# Fitting two helices to an Actinomyces DUF7426 protein

The target, a DUF7426 family protein from Actinomyces, poses a problem of mixed chemistry. Its helices present aromatic and aliphatic side chains right beside a loop rich in acidic residues. A binder has to cover the nonpolar surface while compensating any polar groups it strips of water.

Target sequence: MLDLTKYAPYEPLTLKIGDWEITSPVPNTRTGLIIQKFLDRVGDEAAGTAQDEVEIDGWPETNEELSKMLLGEAEYERLAASDCPASYIFLATQAALIYWANGGNEAAVEMFIAHAYPTEGAAPKGR

Starting binder, 67 residues: QKQRSEEELKDIIEANLKLLLRQIEKRVKKMLENGDPDDAEEEVEEEEAAKNQLRAIMAEIEKEEQQ

Predicted complex (target, then binder):
Amino acid sequence: MLDLTKYAPYEPLTLKIGDWEITSPVPNTRTGLIIQKFLDRVGDEAAGTAQDEVEIDGWPETNEELSKMLLGEAEYERLAASDCPASYIFLATQAALIYWANGGNEAAVEMFIAHAYPTEGAAPKGR
Amino acid sequence: QKQRSEEELKDIIEANLKLLLRQIEKRVKKMLENGDPDDAEEEVEEEEAAKNQLRAIMAEIEKEEQQ
């Protein structure tokens, strides 16, 4: 018997937005397939070959359903039942999508967050 | 090799946001066509707020590209 649990490479994404800590679980197979379809359409947008009408099979019909898909139903319900601003839930959802669609890319998420919360006085690092 | 990852990340983020904006616009159109106007009003406002947030982020990214 071969147990590969210790070699599983995936960990949940944890985001801190203000005083809120929001997590996004590793996508399950259904979610992963939807995210891959989204990534394919993003590639079309980047290449300038996107069609006028874009259909993504399985894509959530509301931002609420998108948040549930990317943050998990339990985490979304916890946030929705709290004082968490709706904009934070949306921002976390978008960050999670970018993260998972790009293979768990922390740099992409950091860049996205930096433009969502531009900070005055942040010292620029070298190039 | 030079700044490829940073430029690639900005391109990826912009393409993601453009696609998301188009998806939100489609959802709003469906809400207005298929829903009860009174029930859809709150959902449309939430979707419009989401669009405004995404547009603001895109504008910040575009500003840095011009520099």

Every structure and verdict here came from computer prediction, with nothing measured at the bench. Each mutant was built on the baseline, the best design up to that point, and compared with it. Edited residues always belong to the binder.

## Helix 1 and the acidic loop

The first mutant combined Asn16 to Met with Arg22 to Lys. Asn16 lay against target Phe38, Val42 and Ile98, while Arg22 formed a salt bridge with target Glu45 and hydrogen bonds to the loop backbone at Gln51 and Asp52.

The calculation favored the pair, which became the baseline. Met16 added target Leu97 to its neighbors, and Lys22 kept the Glu45 bridge and the Gln51 bond. Removing an amide from nonpolar surroundings plausibly helped, although the edits were not separated.

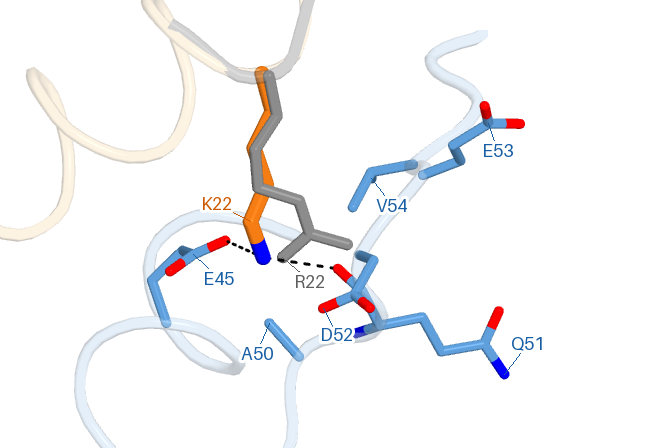
Arg22 to Lys near target Glu45, Gln51 and Asp52, with the old side chain gray, the new one orange and target residues blue. Here and below, any dashes link polar atoms that lie close in one sampled model; the description keeps to bonds found in a majority of the models.

Next came Glu6 to Val, Arg27 to Gln and Gln53 to His. Glu6 touched target Met111, and Gln53 target Phe90. Arg27 rested on target Glu61 and Thr62 and hydrogen-bonded to Asn63.

The calculation was indifferent, so the baseline stood. Val6 only grazed Met111, His53 stayed on Phe90, and Gln27 traded the Asn63 bond for one to the Glu61 backbone. One polar contact may have substituted for another.

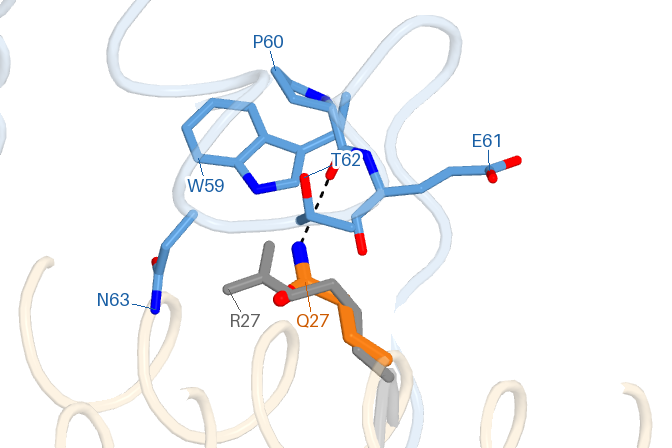
Arg27 to Gln beside target Glu61, Thr62 and Asn63.

## The margins of the interface

Leu9 to Gln, Gln53 to Phe and Glu64 to Asp were tried together. Leu9 covered target Ala107, Ala108 and Met111, Gln53 met target Phe90, and Glu64 brushed target His115.

This mutant was favored, and all three edits were carried forward. Gln9 retained Ala108 and Met111, Asp64 remained marginal, and Phe53 contacted target Leu91 as well as Phe90. An aromatic ring suits that nonpolar patch, though its share of the gain is unknown.

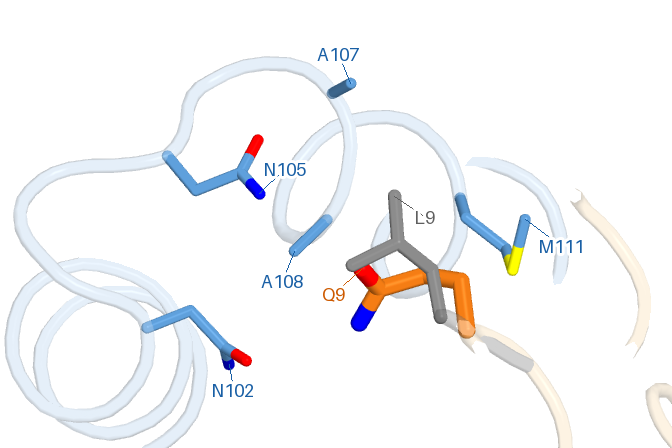
Leu9 to Gln near target Asn102, Ala108 and Met111.

Ile13 to Tyr was paired with Glu47 to Gln. Ile13 sat against target Ala108 and Met111, and Glu47 hydrogen-bonded to target Asn63.

The calculation disfavored the combination. Gln47 preserved its bond, but Tyr13 touched only Met111. Nearby, binder Arg4, Glu6 and Gln9 lost contacts, suggesting that the bulky ring nudged the start of helix 1 away from the target.

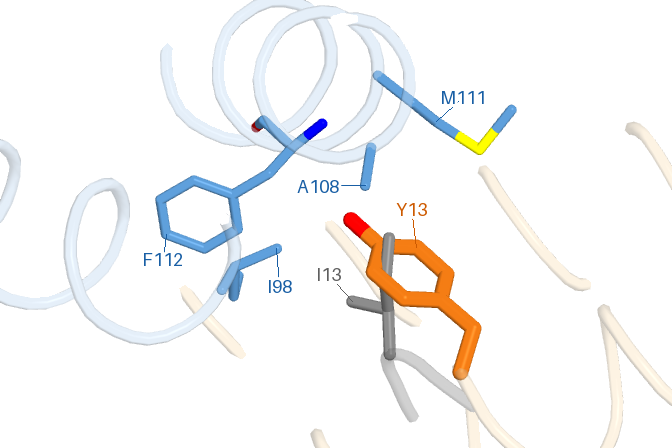
Ile13 to Tyr beside target Ala108, Met111 and Phe112.

Another mutant carried Arg4 to Tyr, Lys10 to Tyr and Gln23 to Trp. Arg4 hydrogen-bonded to target Asn102, and Lys10 leaned on target Met111. Gln23 bonded to the backbone of target Val54 while lying against Ile56 and Trp59.

It was strongly disfavored, and the binder could not be placed reliably. Tryptophan may have been too large for the space Gln23 occupied, but without a trustworthy structure, either tyrosine could equally be responsible.

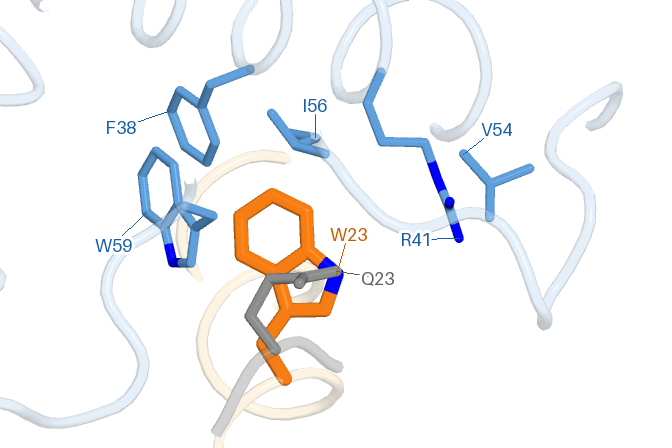
Gln23 to Trp among target Val54, Ile56 and Trp59.

## The middle of helix 1

Leu19 to Asn was combined with Ile57 to Met. Leu19 nestled among target Phe38, Arg41, Val42, Val54 and Ile56. On helix 2, Ile57 contacted target Phe112, His115 and Ala116.

The calculation disfavored this pair heavily and gave no dependable binding arrangement. Asparagine would put a water-seeking amide in a largely nonpolar pocket, and flexible methionine might fit less snugly than isoleucine. Either could have contributed.

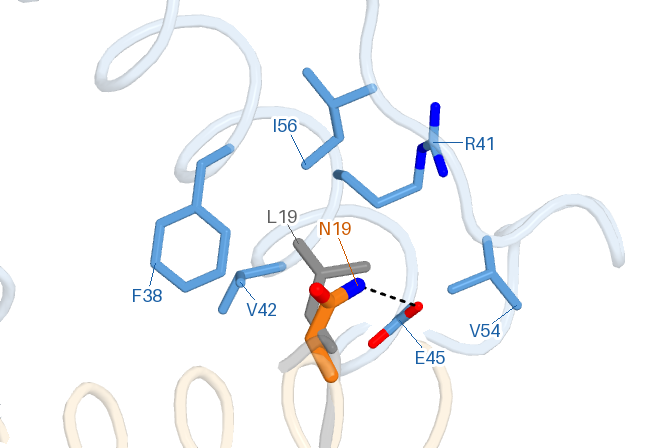
Leu19 to Asn among target Phe38, Arg41, Val42, Val54 and Ile56.

Met16 to Ile was then tested alone. In this baseline, the methionine touched target Phe38 and Val42.

The result was essentially a tie, and methionine stayed. Ile16 reached target Ile98 too, while binder Leu54 lost touch with target Gln94. The pocket seemed to accept either hydrophobic shape.

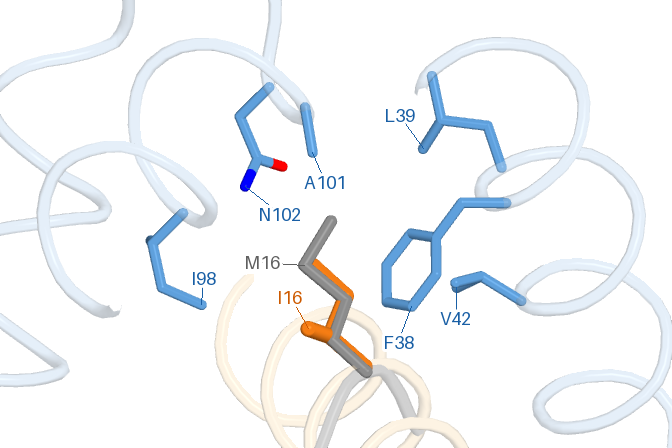
Met16 to Ile near target Phe38, Val42 and Ile98.

The next edits were Glu6 to Gln, Lys22 to Glu and Met31 to Tyr. Glu6 rested on target Met111, Lys22 paired with target Glu45 and lay beside Asp52, and Met31 had no consistent partner.

This mutant was sharply disfavored, with the binder's position left uncertain. Charge reversal is the likeliest explanation, since Glu22 would replace a salt bridge with repulsion from Glu45 and Asp52. The other edits cannot be excluded.

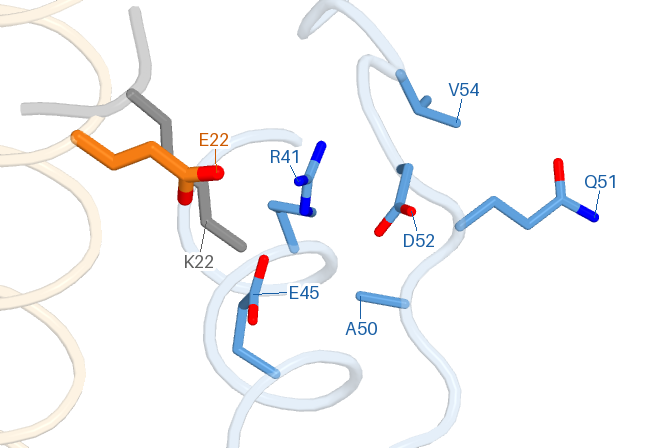
Lys22 to Glu near target Glu45, Gln51 and Asp52.

## Helix 2 and target Phe90

Glu46 to Gly accompanied Ala50 to Ser. Glu46 only skimmed target Asn63, and the binder's Ala50 sat against target Phe90.

The calculation showed no real preference, leaving the baseline in place. Gly46 had no lasting contact, and Ser50 still met Phe90. Apparently the glutamate contributed little, and a small hydroxyl could be accommodated beside the ring.

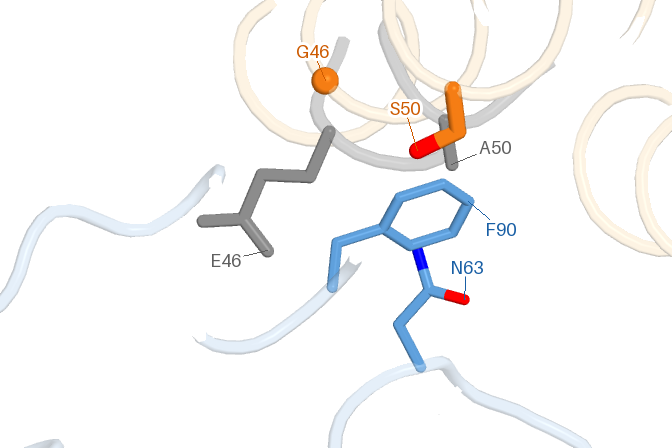
Ala50 to Ser and Glu46 to Gly, with target Phe90 and Asn63.

Leu54 to Tyr was a single edit, replacing a side chain that contacted target Phe90 and Gln94.

Tyrosine was favored and entered the baseline. It kept both neighbors and added a hydrogen bond to Gln94. Binder Ile13 and Phe53 also reached target Phe112, although some contacts elsewhere lapsed. The gain belongs to this edit, probably because tyrosine offers both a packing surface and a hydroxyl where the target has a ring beside an amide.

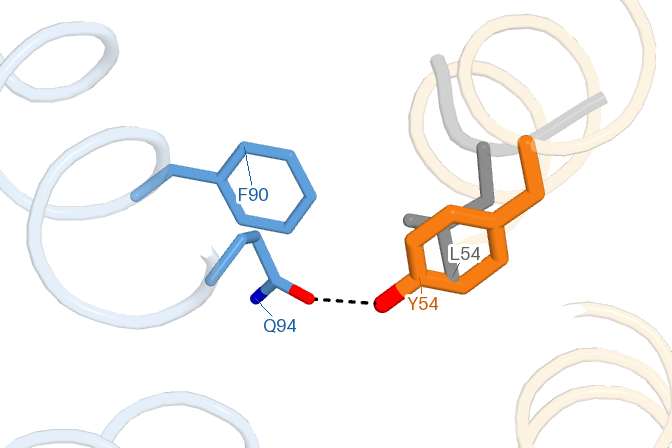
Leu54 to Tyr beside target Phe90 and Gln94.

## Packing across both helices

Ala15 to Ser, Leu20 to Met and Ala50 to Gly came together. Ala15 touched target Glu45 and Ala46, Leu20 lay on target Phe38 and Leu97, and the binder's Ala50 met target Phe90.

The calculation disfavored them by a wide margin. Ser15 and Gly50 made only faint contact, while Met20 kept its partners and added target Gln94. Looser packing at the small residues may have mattered, as may glycine's tendency to destabilize helices or the altered shape at position 20.

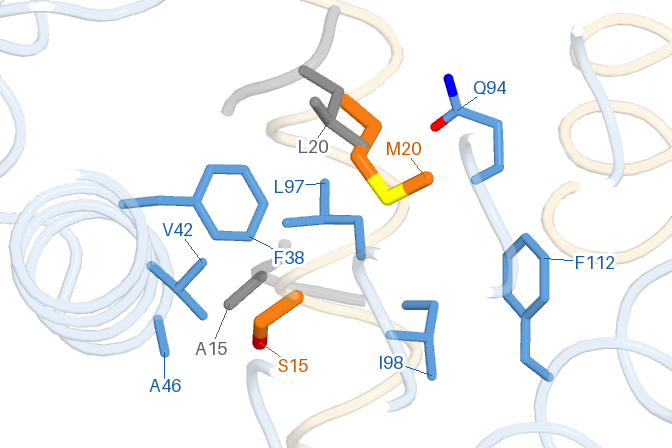
Leu20 to Met and Ala15 to Ser near target Phe38, Val42, Ala46 and Leu97.

A further mutant combined Lys18 to Arg, Arg27 to Leu and Ile57 to Leu. Lys18 grazed target Glu45. Arg27 contacted target Glu61, Thr62 and Asn63, and Ile57 spanned target Phe112, His115 and Ala116.

It too was strongly disfavored. Arg18 remained peripheral, Leu27 kept only Glu61, and Leu57 kept only His115. Binder Gln23 also lost its backbone hydrogen bond. Unlike the earlier glutamine at position 27, leucine has no side-chain group to bond with the loop, and at position 57 its different branching may have fitted poorly.

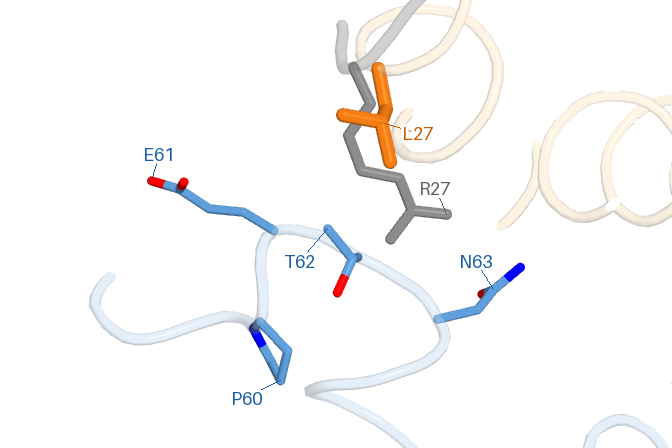
Arg27 to Leu beside target Glu61, Thr62 and Asn63.

Leu20 to Met returned, now with Arg4 to Gln. Leu20 contacted target Phe38 and Leu97, and Arg4 hydrogen-bonded to target Asn102.

Again the mutant was heavily disfavored. Gln4 found no stable partner, whereas Met20 touched the same residues as leucine. The lost bond may have mattered, and methionine's presence in two poor mutants casts suspicion on it, but its contacts reveal no defect.

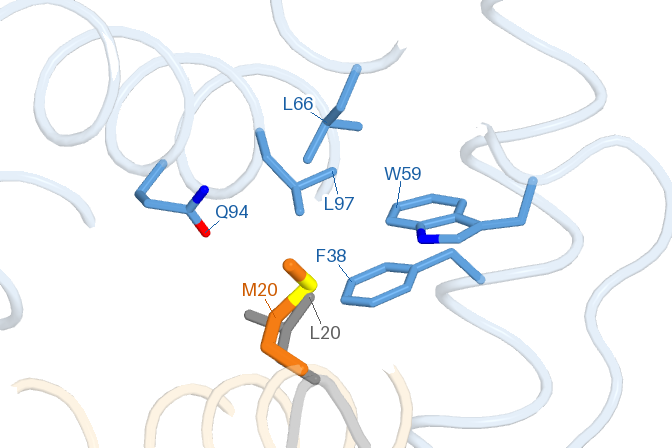
Leu20 to Met near target Phe38 and Leu97.

Met16 to Ile was retried alone, on the baseline containing Tyr54. Here methionine touched target Phe38, Val42 and Ala101.

This time the calculation favored isoleucine, and it was kept. Ile16 contacted Phe38, Val42 and Ile98, just as it had in the earlier tie, so its contacts do not explain the difference. Tyr54 may have subtly changed how the binder sat, making the preference depend on context.

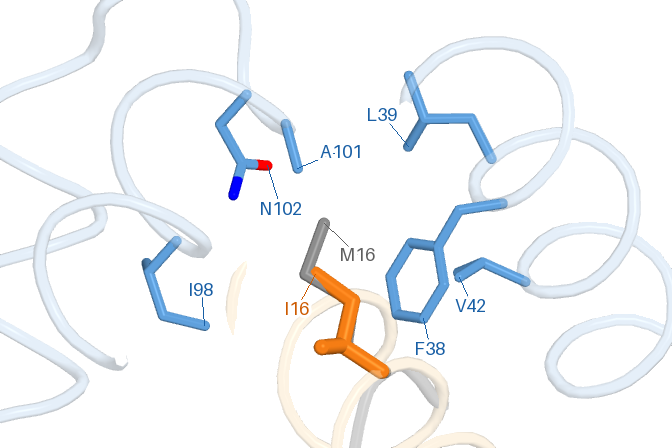
Met16 to Ile among target Phe38, Val42, Ile98 and Ala101.

Glu6 to Pro, Lys18 to Arg and Ala50 to Thr followed. Glu6 lay on target Met111, Lys18 brushed target Glu45, and the binder's Ala50 met target Phe90.

Favored by the calculation, this mutant became the baseline. Pro6 and Arg18 had only glancing contacts, and Thr50 stayed on Phe90 while binder Tyr54 moved off it. No new interaction accounts for the gain. Proline can suit the first turn of a helix, and threonine offers more packing surface than alanine, but neither was tested alone.

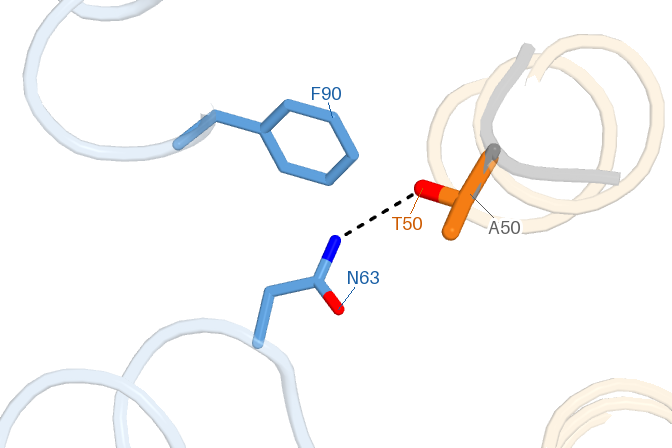
Ala50 to Thr with target Phe90 and Asn63.

Ala15 to Pro was paired with Leu19 to Gln. Ala15 rested on target Glu45 and Ala46, while Leu19 joined target Phe38, Arg41 and Val42 to the loop's Val54 and Ile56.

The calculation came out strongly against the pair. Pro15 merely skimmed Val42, Gln19 lost Val54 and Ile56, and binder Arg4 and Gln9 lost their bonds to target Asn102. A mid-helix proline breaks backbone hydrogen bonding, and glutamine, like asparagine earlier, probably suited the nonpolar pocket poorly.

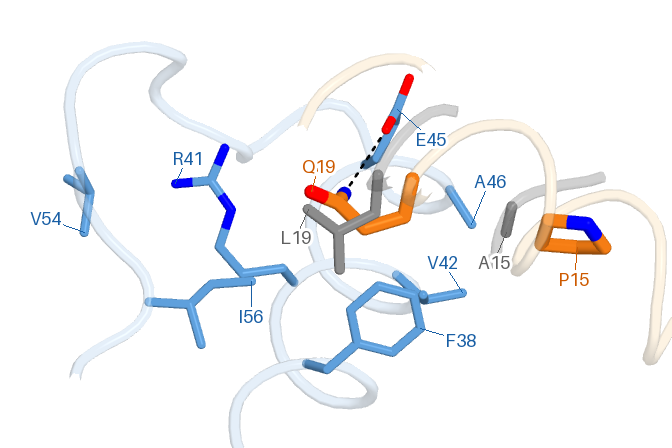
Leu19 to Gln and Ala15 to Pro near target Val42, Ala46, Val54 and Ile56.

## The whole interface

The best design was the baseline that added Pro6, Arg18 and Thr50 to Gln9, Ile16, Lys22, Phe53, Tyr54 and Asp64. The calculation favored it greatly over the start and predicted its interface with confidence.

Final binder: QKQRSPEEQKDIIEAILRLLLKQIEKRVKKMLENGDPDDAEEEVEEEEATKNFYRAIMAEIEKDEQQ

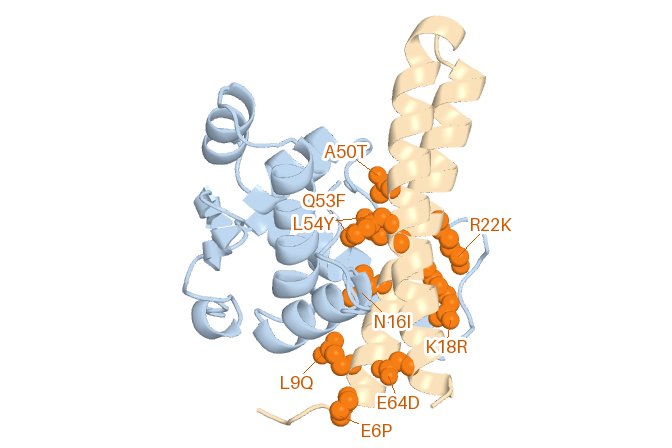
The final complex, with the target pale blue, the binder pale orange and side chains that differ from the start as orange spheres.

The predictions favor a nonpolar face on binder helix 1, with Ile16, Leu19 and Leu20 gathered around target Phe38, a small Ala15, and Ile13 against target Met111 and Phe112. Toward the acidic loop, they favor a positive charge at position 22 for target Glu45 and hydrogen-bonding side chains at 23 and 27. Binder Lys26, Lys29 and Lys30 also formed modelled salt bridges with that loop, but were never varied.

On helix 2, the predictions favor a modest side chain at 50 and Phe53 against target Phe90, Tyr54 bonding to target Gln94, and Ile57 beside target Phe112 and His115. They argue against amides at 19, an acid at 22, large rings at 13 or 23, proline at 15, and casual swaps of Arg4, Leu20 or Ile57. These warnings come from combined edits and are tentative; only Tyr54 and Ile16 earned a predicted gain on their own.